# Designing a minibinder against a plant cupin domain

The target is the (S)-ureidoglycine aminohydrolase cupin domain-containing protein from Mesangiospermae.

Target sequence: MASAFAFASGTSPSFLPSNSLKPKHSPLRRPLAPINIRSESMATEKLGIKVETNPSESKLSQLGVRQWPKWGCPPSKFPWTYSSKETCYLLEGKVKVYPEGSNDFVEINAGDLVEFPKGMSCTWEVSVAVDKHYKFE

Starting binder sequence: MSERIRLILYFLRLVRAIKRMVERNADAREVRRLLMILIREFEEYFPGGKSARHFSANLEKSYGNEAAMMKLLDLFEHELERMLEEERRQ

This is the structural model for those sequences.
Amino acid sequence: MASAFAFASGTSPSFLPSNSLKPKHSPLRRPLAPINIRSESMATEKLGIKVETNPSESKLSQLGVRQWPKWGCPPSKFPWTYSSKETCYLLEGKVKVYPEGSNDFVEINAGDLVEFPKGMSCTWEVSVAVDKHYKFE
Amino acid sequence: MSERIRLILYFLRLVRAIKRMVERNADAREVRRLLMILIREFEEYFPGGKSARHFSANLEKSYGNEAAMMKLLDLFEHELERMLEEERRQ
């Protein structure tokens, strides 16, 4: 089984699928709309890493994210090399990813859908325990 | 039961046994040795897979790092489960 830490479980989950849609920290329409307050989905690319913050639940469903295998780890620091593209969706966590050959990093957080490119070596510096769905090609 | 299914189940048992060793803080050198053997044997029976390259690329970096080792083992287990499902559909 995965580390007992990962399955001490209840670990994540105040996270709600429908949150991306409306309920809790949702917007107000103050005469309005902003659409949201729901954070709009925002996609950026830095150091070869693509990050989409708060993708819609319909996008997650379309991709099948919640059927992907899960993985997690406690706060820690470890190296990793992506032999193929990996896409992951963080349910919980706060991570600085430092690509090899760069003195800069990309931060990824709960609610992020992230793509790591094939061939990247990096170091993960985990400050809040990770719980994520992941898929590699 | 086909021979391929038997091999996949054999590797699943080995991966799961190694995961338990890591969880019980087994000597990292022994875990690494067993995983090297496992990956080599797996490649022999299922050559050219993306998974073996992924595991080989990360094995050395995972030495003495439980999180990296568990990530590697979880990925290996997931791939074996996918292969098993695929074989059983045929």

All structures and binding outcomes here are computational predictions, not measurements.

## 1. M70F

The starting design is the first template, the best design so far. What does M70F do in its helix 4, where methionine has no steady contact with the target?

The variant underperforms in silico, with no reliable binding pose. No lost contact explains this, though a rigid ring may fit poorly where a flexible chain sat. The template stays.

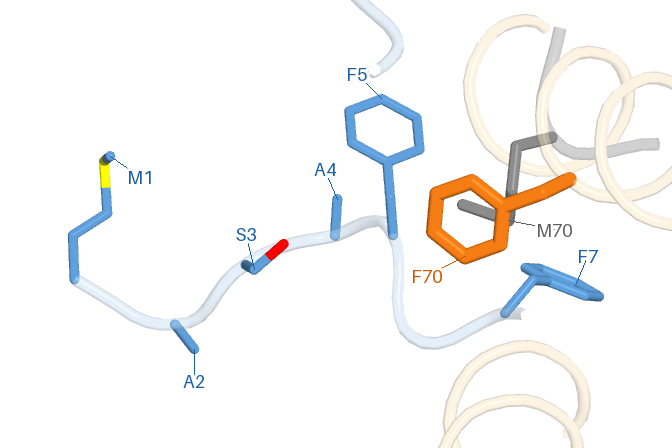
M70F near target residues M1 to F5 and F7, with the old side chain gray, the new one orange and target residues blue. In every panel, a dashed line is a polar contact in that particular model; only those that persist from model to model count as bonds in the text.

## 2. K61W

Binder K61, in helix 3, lies against target P79. How does K61W fare there?

It is inferior by the score and is set aside. The model cannot place the binder with confidence, which suggests that this spot suits a slender side chain better than a broad one.

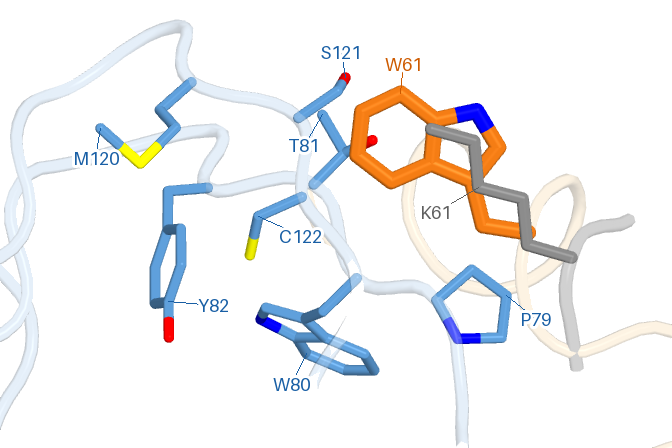
K61W laid onto the template's pose, near target P79, W80, T81 and S121.

## 3. S51L

Binder S51, also in helix 3, makes no lasting target contact. Does S51L matter?

The variant outperforms the template in silico and takes its place. Leucine makes no lasting contact either, but the pose shifts and neighboring binder K50 now rests on target F136. The benefit is probably indirect, perhaps because leucine favors a helix more than serine does.

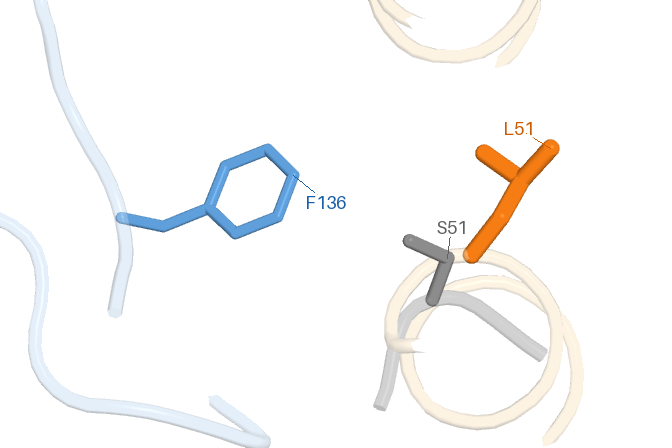
S51L with target F136.

## 4. R53H/H54I

In helix 3, binder R53 grazes target S83, while binder H54 hydrogen-bonds to S83 and packs against F136. What comes of R53H/H54I?

This variant is expected to be a much stronger binder and becomes the template. The pose shifts, and H53 still only grazes S83. I54 gives up the hydrogen bond but contacts both target W80 and F136. A nonpolar side chain plausibly suits these aromatic rings, although the two replacements cannot be credited separately.

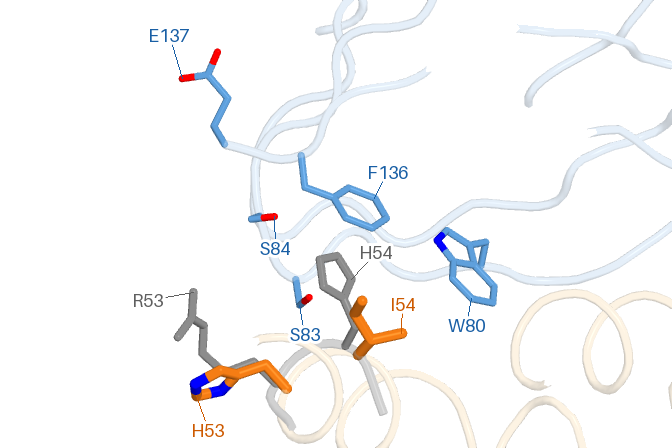
R53H/H54I with target W80, S83 and F136.

## 5. E85A

Binder E85 sits late in helix 4, without a steady target contact. What is the effect of E85A?

The score is essentially unchanged, and the template is kept. The pose moves, but alanine finds no partner either, so this charge seems to contribute little.

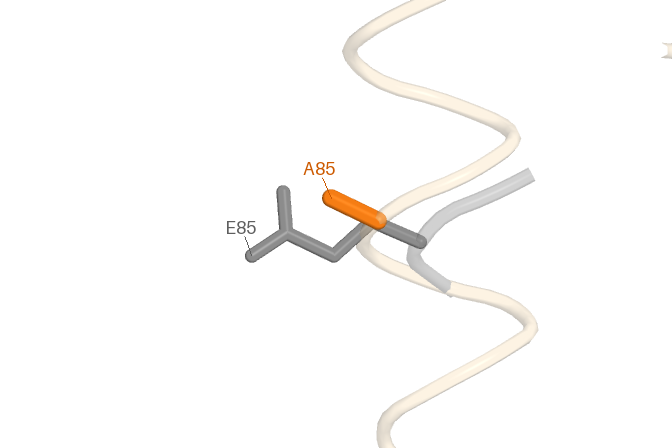
E85A, with no target residue close enough to draw.

## 6. N65Q/A67L

Binder N65, in the loop before helix 4, hydrogen-bonds to the backbone of target K77. Both it and binder A67, in helix 4, touch target F78. How does N65Q/A67L compare?

The pair is computed to be strongly unfavorable and is dropped. In a shifted pose, Q65 lies on target P79 and L67 on target S76. Their old contacts vanish, as do binder K61's packing on P79 and binder D74's hydrogen bond to target W71. The longer side chains may push the binder out of register, though either could be responsible.

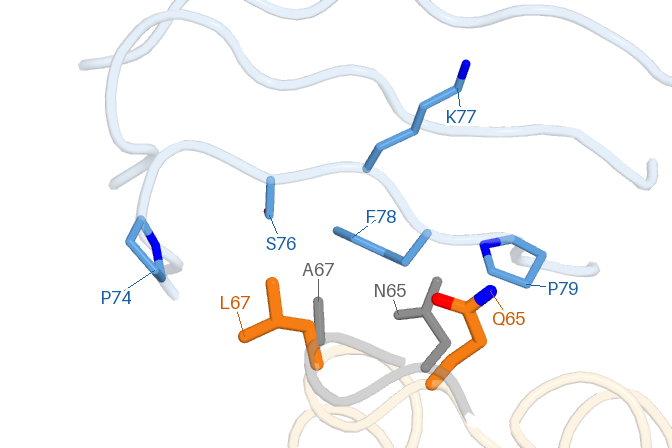
N65Q/A67L with target S76, K77, F78 and P79.

## 7. K61V

In the current template, binder K61 both packs against target P79 and hydrogen-bonds to T81. What happens with K61V?

The replacement is expected to hurt considerably, so lysine stays. Valine keeps the P79 contact, but its side chain cannot form the hydrogen bond. Together with K61W, this suggests a need for a long, flexible chain with a polar tip.

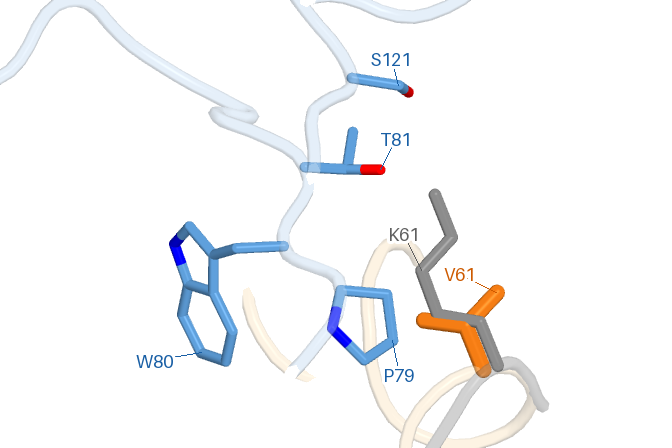
K61V with target P79, W80, T81 and S121.

## 8. K50W/A68T

Binder K50, in helix 3, now only brushes target F136 and E137. Binder A68, in helix 4, lightly touches target F78, P79 and W80. Where does K50W/A68T lead?

The variant falls far below the template in silico and is discarded. No dependable pose emerges. Both replacements add bulk at the edge of the interface and could crowd it, but their effects cannot be separated.

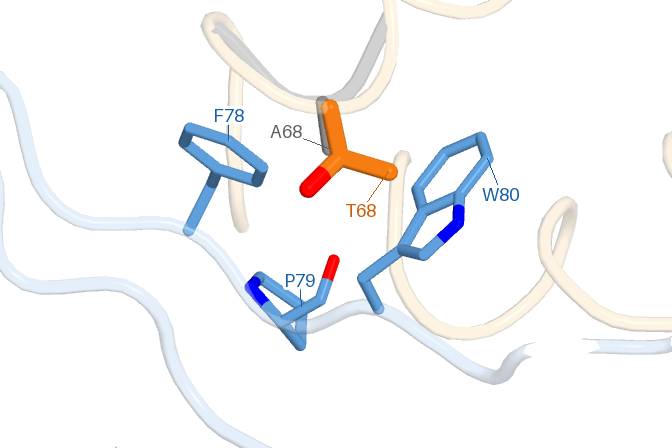
A68T laid onto the template's pose, with target F78, P79 and W80.

## 9. A68Y

What about A68Y alone, at that same light contact with target F78, P79 and W80?

It is greatly inferior by the score, and alanine is retained. The binder's placement is again uncertain. Alanine's slight contact probably reflects a tight space with no room for a ring.

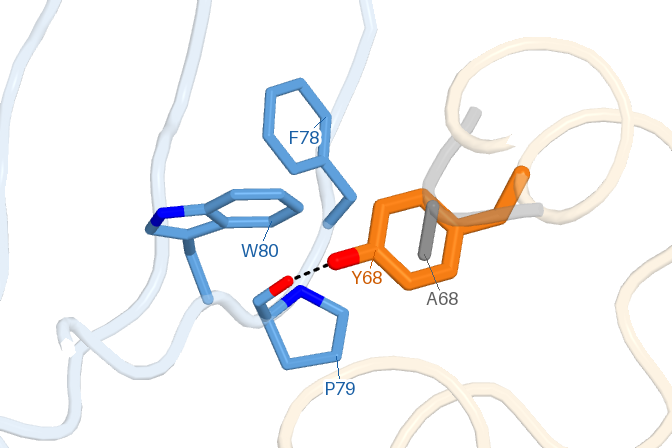
A68Y with target F78, P79 and W80.

## 10. L75F

From helix 4, binder L75 nestles against target W80, Y134 and F136. How does L75F do among these aromatic residues?

The variant is expected to be a much weaker binder and is not kept. Phenylalanine holds Y134 and F136 but loses W80, while binder A68 gains packing on target F78. Leucine's branched shape apparently fits this cluster better than a flat ring does.

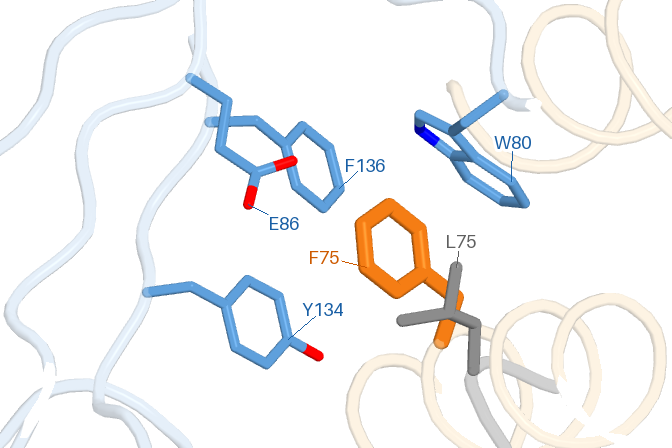
L75F with target W80, Y134 and F136.

## 11. L72N

Binder L72, in helix 4, also leans on target W80. What does L72N change?

It underperforms badly in silico, leaving the template as it is. The model finds no convincing pose. A shorter, polar amide is likely a poor substitute for leucine's nonpolar fit against the indole ring.

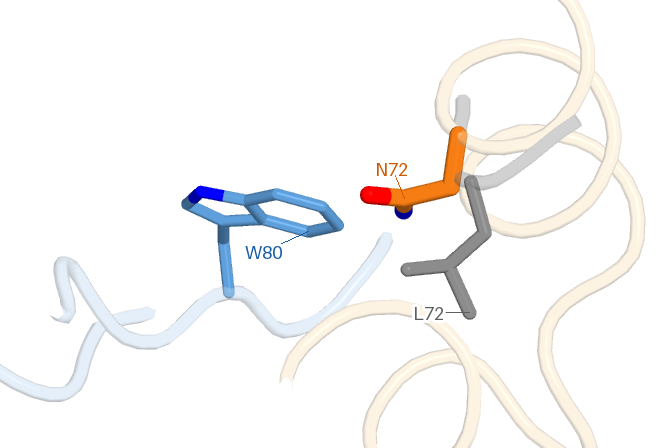
L72N laid onto the template's pose, with target W80.

## 12. K71L

Binder K71, in helix 4, packs against target W71, F78 and W80, and lies near the like charge of target K132. What is the result of K71L?

The replacement is computed to be highly unfavorable, and lysine remains. Leucine touches the same rings from a shifted pose, so the contacts alone do not explain the drop. Lysine's reach, or attraction between its positive charge and the rings, may outweigh any repulsion from K132.

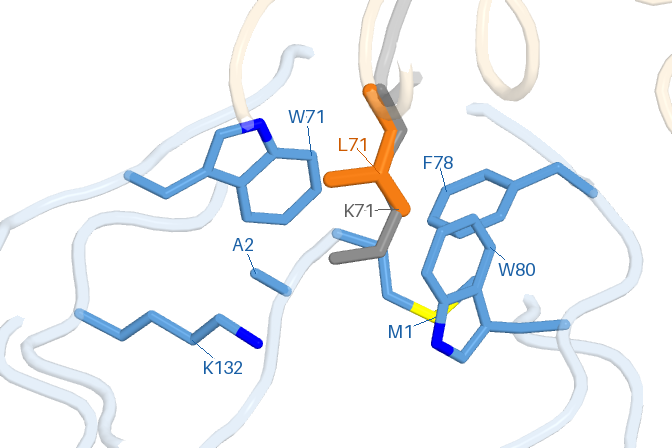
K71L with target W71, F78, W80 and K132.

## 13. N58M

In helix 3, binder N58 contacts target W80 and T81 and hydrogen-bonds to the T81 backbone. How does N58M turn out?

By the score it is far inferior, and it is rejected. No pose is predicted with confidence. Methionine lacks asparagine's amide, which probably anchors the helix to this target strand.

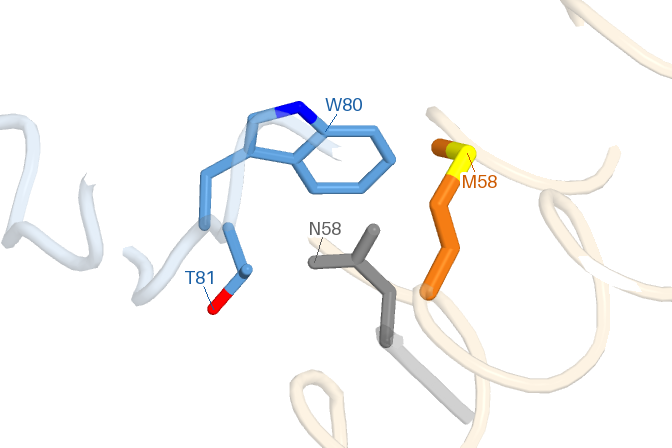
N58M laid onto the template's pose, with target W80 and T81.

## 14. L72I

Binder L72 rests on target W80. What follows from L72I, which swaps it for an isomer?

This is expected to hurt a great deal, so leucine stays. Isoleucine still touches W80, leaving no lost contact to blame. Its branch next to the backbone may fit or support the helix less well. With L72N, this suggests that shape matters as well as nonpolar character.

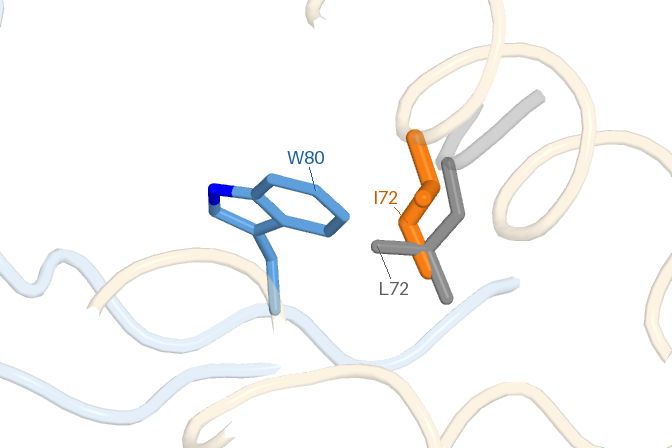
L72I with target W80.

## 15. N58D

N58D keeps the shape of the binder residue that contacts target W80 and bonds to the T81 backbone, but makes it acidic. How does it compare?

A much weaker binder is predicted, and the template is unchanged. The pose is unreliable, as with methionine. Aspartate adds a charge and cannot donate a side-chain hydrogen bond, so the amide itself appears to be important.

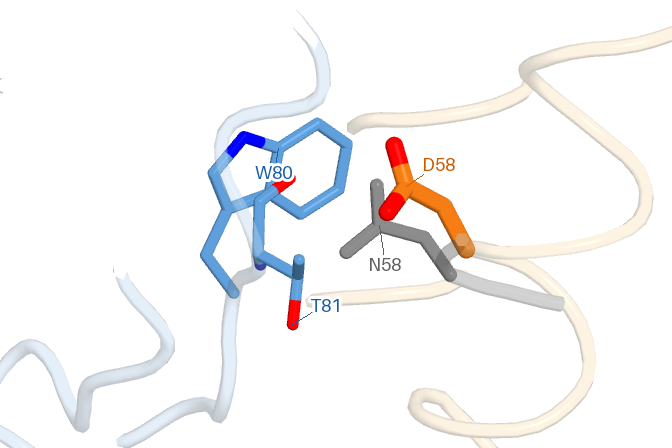
N58D laid onto the template's pose, with target W80 and T81.

## 16. H78N

Binder H78, in helix 4, hydrogen-bonds to target Y134 in the current template. What does H78N do?

It is superior by the score and becomes the new template. Asparagine keeps the Y134 bond and adds one to the backbone of target K70. Its compact amide can both donate and accept hydrogen bonds, which likely lets it bridge these strands.

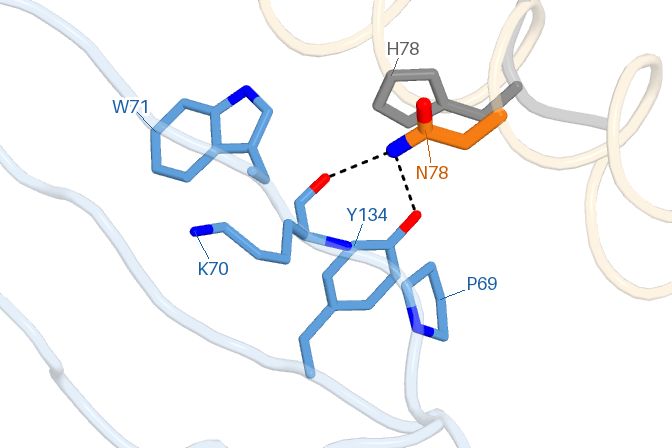
H78N with target P69, K70, W71 and Y134.

## 17. R32Q

Binder R32, in helix 2, has no stable contact with the target. Does R32Q make a difference?

The variant performs about the same in silico and is not carried forward. Glutamine does not engage the target either, consistent with a position outside the interface.

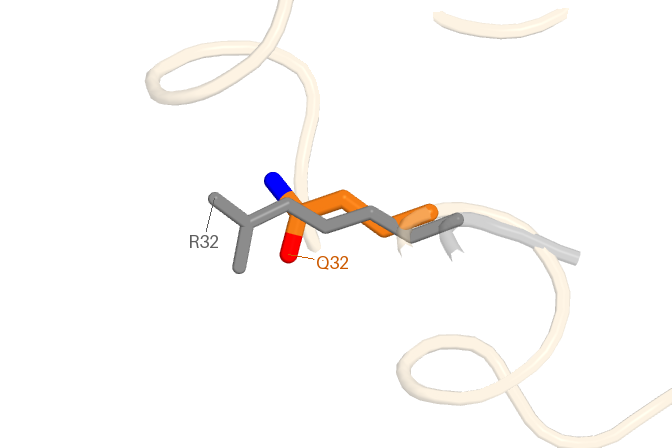
R32Q, with no target residue near enough to show.

## 18. N58D/K71S

Binder N58 contacts target W80 and bonds to the T81 backbone, while binder K71 lies against target W71, F78 and W80, close to K132. What does N58D/K71S bring?

The combination is computed to be very unfavorable and is dropped. It yields no trustworthy pose. Serine is probably too short to span the rings, but N58D alone already caused a large decline, so serine's share is unknown.

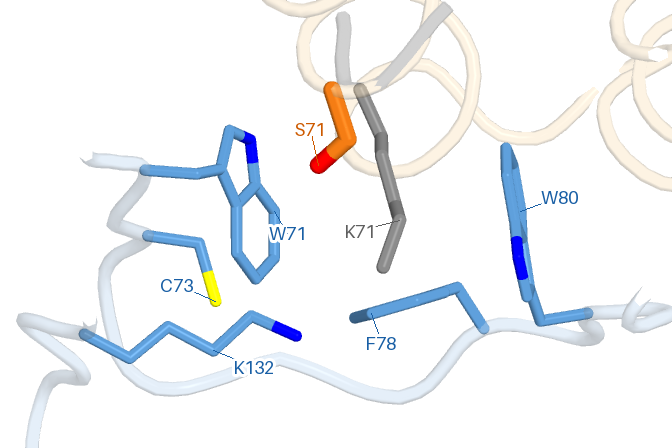
K71S laid onto the template's pose, with target W71, F78, W80 and K132.

## What the predictions favor

The best design carries S51L/R53H/H54I/H78N. It far outperforms the starting design in silico, and its interface is predicted with confidence.

Final binder sequence: MSERIRLILYFLRLVRAIKRMVERNADAREVRRLLMILIREFEEYFPGGKLAHIFSANLEKSYGNEAAMMKLLDLFENELERMLEEERRQ

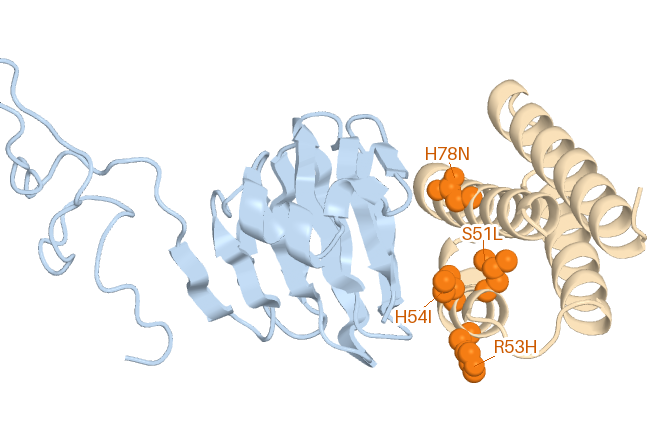
The final complex, with the target pale blue, the binder pale orange and side chains that differ from the start as orange spheres.

The predictions favor helices 3 and 4 covering the target's aromatic strand residues W71, F78, W80, Y134 and F136. Binder I54, L72 and L75 supply nonpolar packing around W80, with leucine preferred at 72 and 75. Binder K71 lies across the target's W71, F78 and W80, and is favored over leucine despite nearby K132.

Polar binder side chains appear to fix the alignment. Asparagines at 58, 65 and 78 bond to the target backbone at T81, K77 and K70 respectively, with N78 also reaching Y134. Binder K61 bonds to target T81, and binder D74 to target W71. Small alanines at binder positions 57, 67 and 68 sit beside the target's F78 to T81 stretch, and leucine at 51 seems to help indirectly.

The predictions argue against removing the amide at binder position 58, replacing either lysine at 61 or 71 with a nonpolar residue, enlarging 65 and 67 together, or placing aromatic rings at 68, 70 or 75.